A minibinder for a class 2 adenylate cyclase, one mutation at a time

The starting design is a 66-residue minibinder that lays two helices across the strands and loops of its target, a class 2 adenylate cyclase from Bacillota. Every structure and outcome here is computed, with nothing measured at the bench.

Target: MKELEVKVLNVNLDEMESKLRSLGATLIEKELQVNTLIDSKENFIQNGLDSYLRIREARSILNNNIKFTLTMKKNINREGIRENIEINTDISDKNAMLEVLKSLGYYVIQEGFKERTSYVLNNIRFDLDKWDDSTYPEPYMEIEVNDEDELEGIIELLDIPKENISTKSIVELRKEKNLL

Starting design: KEYGLKGVKNYKDFKALQAEMIKALSDYMNKKVAEGGHLSDEDKAEALKMFRKGMEIYTLFLKREQ

Structure prediction before any mutation:
């Protein structure tokens, strides 16, 4: 089953949250995240593997659970559709993992703070994201759907301007704004 | 506690401050869950305020280093 992911840019998160709730969306999570991007000094993961390696420290404000996840994201463009392969594993110790990576020649290249509020409507996930201003100054929403027909349906349901739809990663969006 | 960049001379000092602020957030939330079995709306609002202060301090540090 393919997963399709798009970003909705130029969104008012409060208004979108209200719209989702009015349509019967269920709040499933609210996280306070510290996201750490890792690469070699030569940027091998980004440039050689077309991938991103990230440690996410996520604290749920709903239940106070803390989770550390190591993620490898590989961007694949198949049939004109952007797809992501994710390899995830939980880790028990962020600092120890960073030391392992450093011993292999992989270092923290960027760190950011993000608030994420997550909803489900009609089995579709919506993530309302707000970064610290230095990482990315504009909030956005991510939509994860099973296929393009579901995406088009959601775009119509939420009255999303098509020009606000982006398939770019946060790394690509930051690059466009000349951010680190 | 009031957090800021006073006395933060370099990236190492900043990382120590950042770690202190994250620990304070965690300790606060753990304490509230231990006291009341869950986080009240007021507890959640305070946790958000603490996290957002961390975001502000991080942004200020990066601007200072530019």
């Amino acid at each position: 089953m393919k997963e399709l992911e798009v970003k909705v840019l130029n969104v008012n998160l409060d208004e979108m949250e209200s719209k989702l709730r009015s349509l019967g969306a269920t709040l499933i999570e609210k996280e306070l995240q510290v996201n750490t991007l890792i690469d070699s000094k030569e940027n091998f993961i980004q440039n050689g593997l077309d991938s991103y390696l990230r440690i996410r420290e996520a604290r749920s404000i709903l239940n106070n659970n803390i989770k550390f996840t190591l993620t490898m994201k590989k961007n694949i463009n198949r049939e004109g559709i952007r797809e992501n392969i994710e390899i995830n594993t939980d880790i028990s110790d962020k600092n120890a993992m960073l030391e392992v990576l450093k011993s292999l020649g992989y270092y923290v290249i960027q760190e950011g703070f993000k608030e994420r509020t997550s909803y489900v409507l009609n089995n579709i996930r919506f993530d309302l994201d707000k970064w610290d201003d230095s990482t990315y100054p504009e909030p956005y929403m991510e939509i994860e759907v099973n296929d393009e027909d579901e995406l088009e349906g959601i775009i119509e349901l939420l009255d999303i301007p098509k020009e606000n739809i982006s398939t770019k990663s946060i790394v690509e969006l930051r690059k466009e704004k000349n951010l680190l | 506690k009031e957090y800021g960049l006073k006395g933060v001379k370099n990236y190492k000092d900043f990382k120590a401050l950042q770690a202190e602020m994250i620990k304070a957030l965690s300790d606060y939330m753990n304490k509230k869950v231990a006291e009341g079995g869950h986080l009240s709306d007021e507890d959640k609002a305070e946790a958000l305020k603490m996290f957002r202060k961390g975001m502000e301090i991080y942004t200020l540090f990066l601007k200072r280093e530019q």

On the binder's first helix, K15 and Q18 meet target E111, while L25, M29, N30 and V33 lie along target R59, I61 and N64. The second helix brings F51, M55 and Y58 around target F113, and its R52 pairs with target E115. Each trial mutates the current lead, meaning the best binder so far.

1. Is binding to the target worse or better with N to S at position 30? Prediction: worse. On the first helix, N30 hydrogen-bonds to target N64. With serine the binder cannot be placed reliably, perhaps because the shorter side chain fails to reach that partner. Asparagine stays.

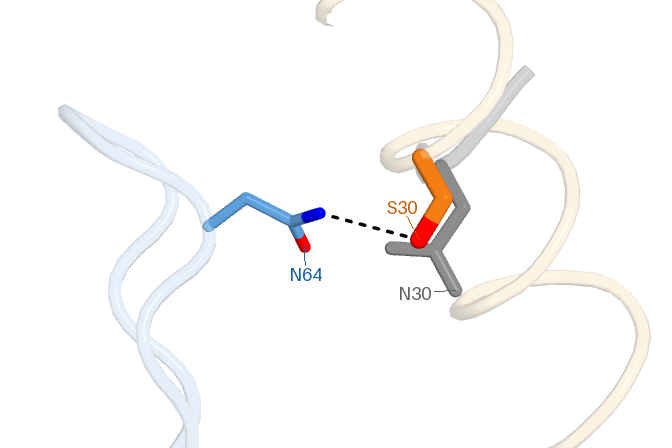
N to S at position 30 beside target N64, with the old side chain gray, the new one orange and the target blue. Here and below, any dashes link polar atoms that lie close in one sampled model; the text goes by what most predictions agree on, which may be fewer bonds.

2. What does I to R at position 22 do to the strength of the complex? Prediction: strengthens it greatly. The first-helix isoleucine only grazes target V34, E57 and R59. Arginine rests against V34 and forms a salt bridge with E57, which apparently outweighs having the target's positive K94 nearby. R22 joins the current lead.

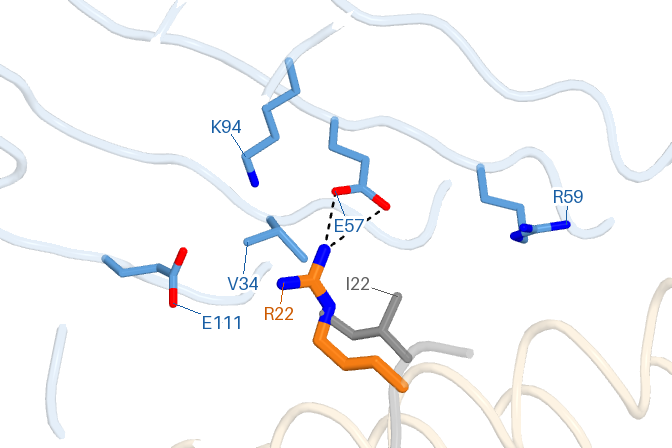
I to R at position 22, with target V34, E57, R59 and K94.

3. Does F to I at position 51 weaken the interaction? Prediction: yes, severely. From the second helix, F51 lies against target L32, F113, K114 and E115, and the mutant has no dependable placement. Isoleucine is also hydrophobic, but its branched shape is probably a poor substitute for a flat ring. The mutation is dropped.

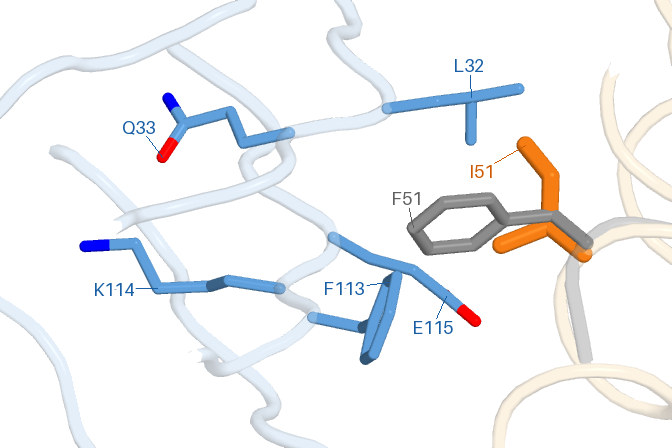
F to I at position 51, overlaid on the earlier design's pose, with target L32, F113, K114 and E115.

4. Should we expect Q to A at position 18 to leave binding intact, or change it? Prediction: change it, for the worse. Q18, on the first helix, just brushes target E111 and F113, and alanine makes no lasting contact. Binder K15 also loses its salt bridge to target E111, and binder R22 lets go of target V34 and E57. The glutamine, which may help position these neighbors, stays.

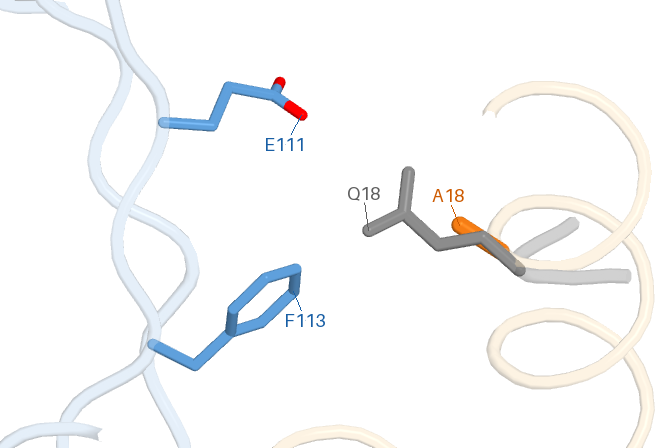
Q to A at position 18, with target E111 and F113.

5. True or false: G to I at position 54 would boost the binder's affinity. Prediction: true, affinity goes up. Glycine offers the target no steady contact, whereas isoleucine reaches from the second helix to target F113. Covering more of that hydrophobic ring is the likely benefit, and replacing glycine may also steady the helix. I54 is carried forward.

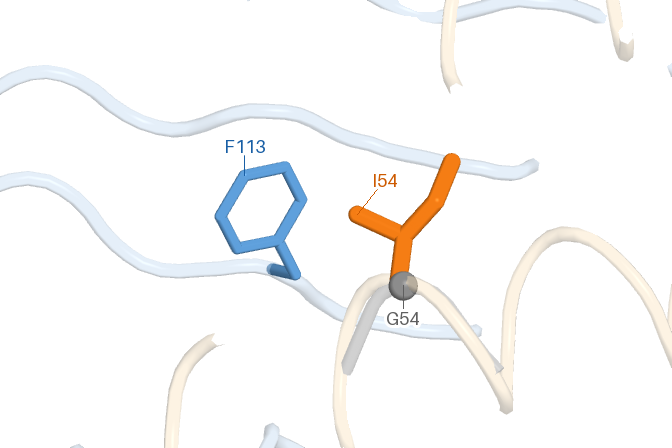
G to I at position 54, with target F113.

6. Is binding worse or better with N to D at position 30? Prediction: neither, it is about the same. In the current lead, N30 hydrogen-bonds to target R59 and N64. Aspartate keeps the N64 bond and makes a salt bridge with R59, but binder T59 loses its hydrogen bonds to target S134, possibly offsetting any gain. N30 remains.

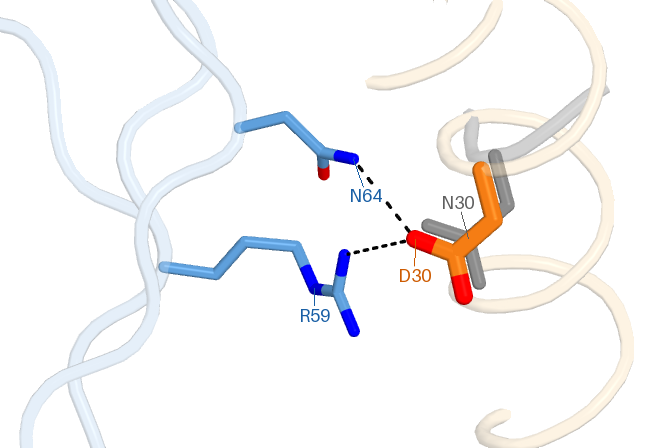
N to D at position 30, with target R59 and N64.

7. What does Y to K at position 58 do to the strength of the complex? Prediction: strengthens it. Like the tyrosine, this second-helix lysine touches target F113 and D132 and hydrogen-bonds to the backbone of target E111. It gives up packing against E111 but adds a salt bridge with D132 and a hydrogen bond to target T135. A positive tip seems to suit this acidic loop, and K58 enters the current lead.

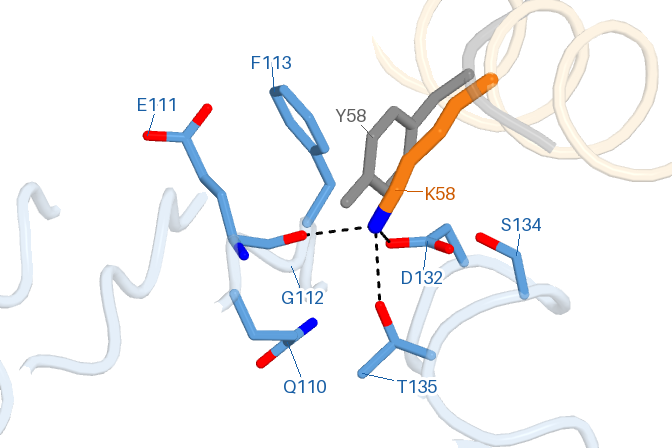
Y to K at position 58, with target E111, F113, D132 and T135.

8. Does F to E at position 51 weaken the interaction? Prediction: yes, by a wide margin. The ring's contacts with target L32, F113, K114 and E115 give way to an uncertain binding position. Burying a negative charge on this patch, close to the acidic E115, is probably costly. F51 is kept.

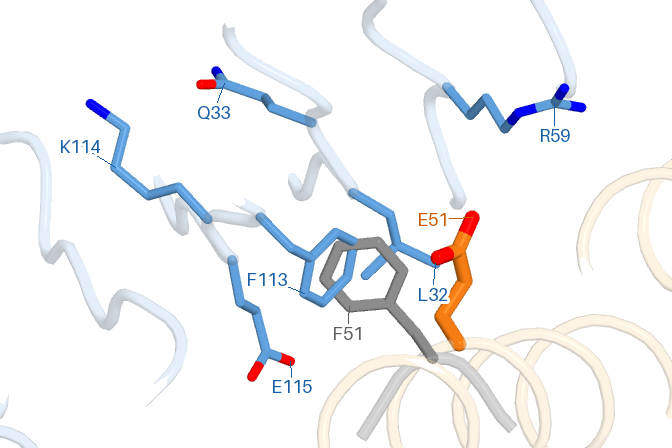
F to E at position 51, with target L32, F113, K114 and E115.

9. Should we expect L to R at position 25 to leave binding intact, or change it? Prediction: change it, much for the worse. In the current lead this first-helix leucine only skims target L32, yet with arginine no convincing complex emerges. So light a contact does not explain the loss, though there may be little room for a long, charged side chain. Leucine stays.

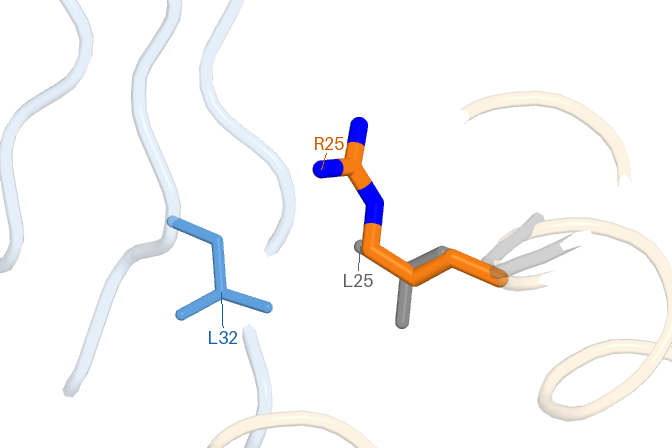
L to R at position 25, overlaid on the earlier design's pose, with target L32.

10. True or false: F to A at position 51 would boost affinity. Prediction: false, affinity goes down. Alanine still touches target L32 but loses F113, K114 and E115, and new contacts from binder L48 and M55 apparently cannot compensate. The setback is milder than with isoleucine or glutamate, perhaps because alanine removes the ring without adding an awkward shape or charge. The current lead stands.

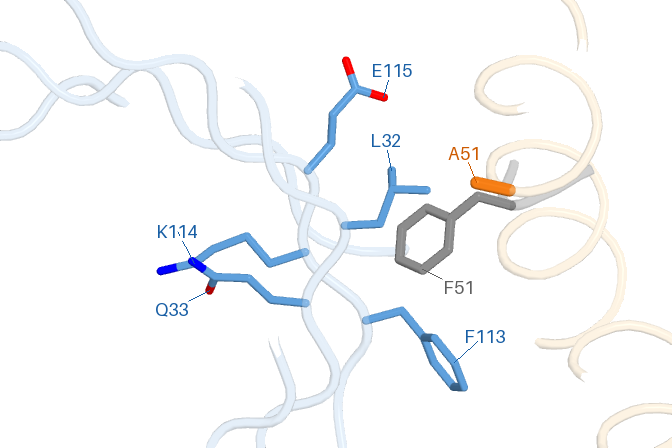
F to A at position 51, with target L32, F113, K114 and E115.

11. Is binding worse or better with K to V at position 44? Prediction: neither, it is essentially unchanged. K44, on the second helix, leans on I61 and L62 in a target loop. Valine keeps only I61, which binder L48 now touches too, so the lysine's charge seems dispensable. The mutation is not adopted.

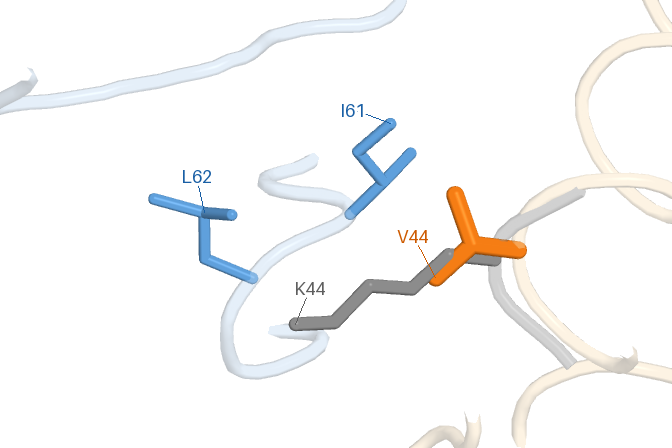
K to V at position 44, with target I61 and L62.

12. What does N to D at position 30 do to the complex now that the binder carries K58? Prediction: nothing notable. Again the hydrogen bond to target R59 becomes a salt bridge and the bond to target N64 survives. Nothing is lost elsewhere this time, which suggests that the charge itself adds little. N30 is retained.

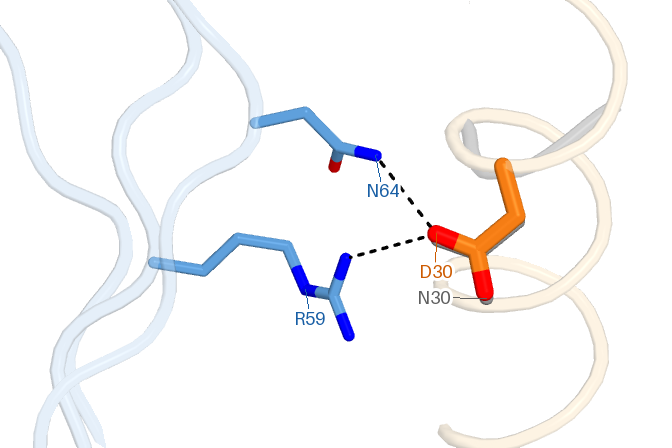
N to D at position 30, beside target R59 and N64.

13. Does V to Y at position 33 weaken the interaction? Prediction: no, it is essentially unaffected. The first-helix valine sits against target N64. Tyrosine also reaches target N63, but binder M29 loses touch with N64, so the extra bulk may simply trade one contact for another. Valine stays.

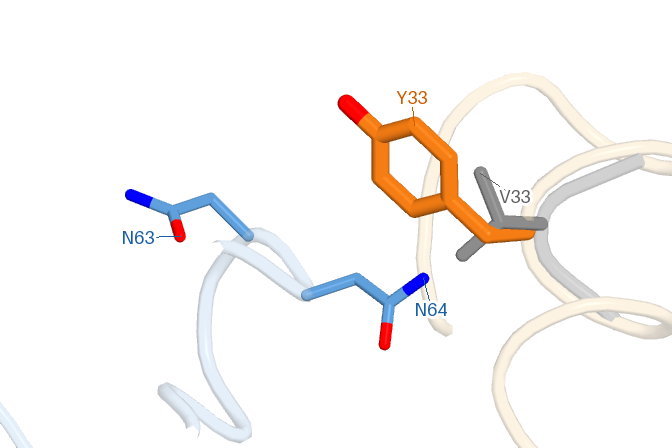
V to Y at position 33, with target N63 and N64.

14. Should we expect L to A at position 62 to leave binding intact, or change it? Prediction: leave it intact. Late in the binder's second helix, either side chain makes only glancing contact with target S134, so leucine's bulk probably contributes little. The current lead is unchanged.

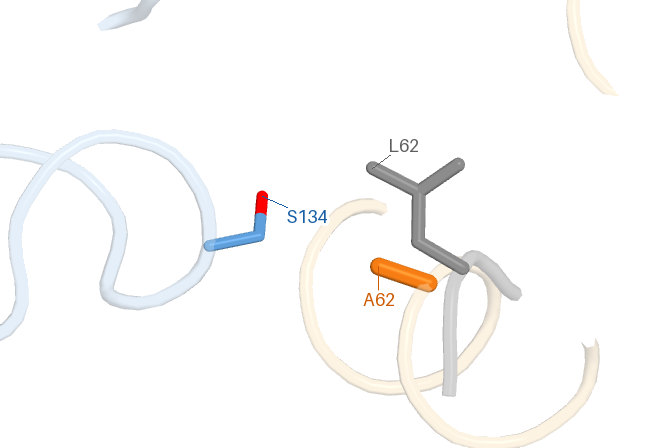
L to A at position 62, with target S134.

15. True or false: F to W at position 51 would boost affinity. Prediction: false, affinity stays level. Tryptophan keeps contact with target L32 and F113, gaining Q33 while losing K114 and E115. Another aromatic ring can apparently do the same job, with no reward for being larger. F51 remains.

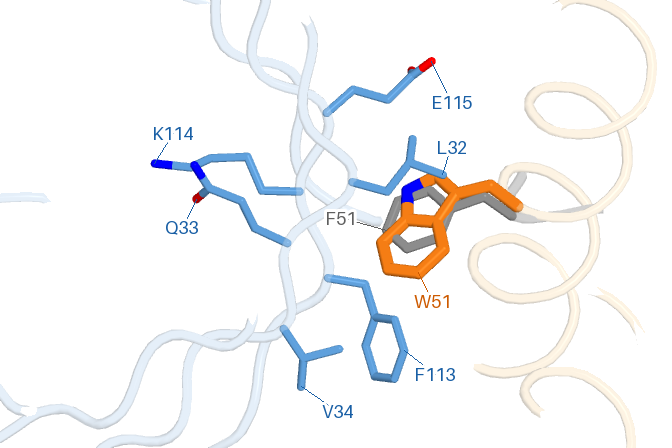
F to W at position 51, with target L32, Q33, F113, K114 and E115.

16. Is binding worse or better with R to H at position 52? Prediction: neither, it holds about steady. The second-helix arginine lies along target E115 and forms a salt bridge with it. Histidine hydrogen-bonds to the same glutamate, which may be enough alongside new packing from binder L48 and M55. Arginine is kept.

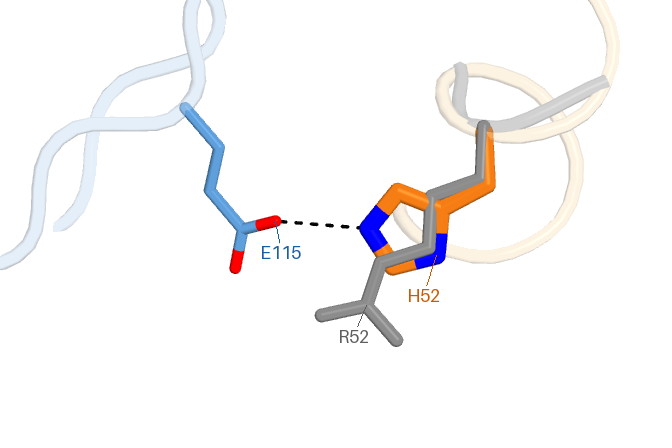
R to H at position 52, with target E115.

The best design overall comes from trial 7 and combines I to R at position 22, G to I at position 54 and Y to K at position 58. It is predicted to bind far better than the start, with a confidently modelled interface.

Final design: KEYGLKGVKNYKDFKALQAEMRKALSDYMNKKVAEGGHLSDEDKAEALKMFRKIMEIKTLFLKREQ

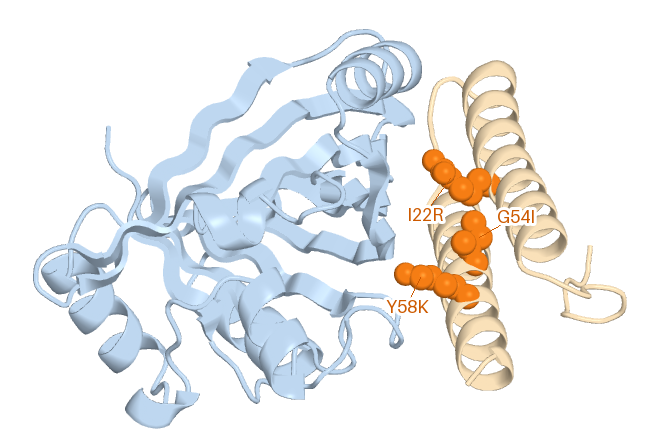
The whole final complex, with the target pale blue, the binder pale orange and the side chains that differ from the start as orange spheres.

So what does this target want from a binder? The predictions favor a hydrophobic center around target F113, built from an aromatic ring at binder position 51 with I54 and M55 alongside. Around it, they favor long, positive side chains that reach acidic partners: binder R22 for target E57, and binder K58 for target D132. They also favor keeping glutamine at binder position 18, leucine at 25, and asparagine or aspartate at 30 to meet target R59 and N64.

Binder positions 33, 44, 52 and 62 look more forgiving, at least for the mutations tried. The changes to avoid, going by the predictions, are removing the ring at 51, putting arginine at 25, and shortening 18 to alanine or 30 to serine.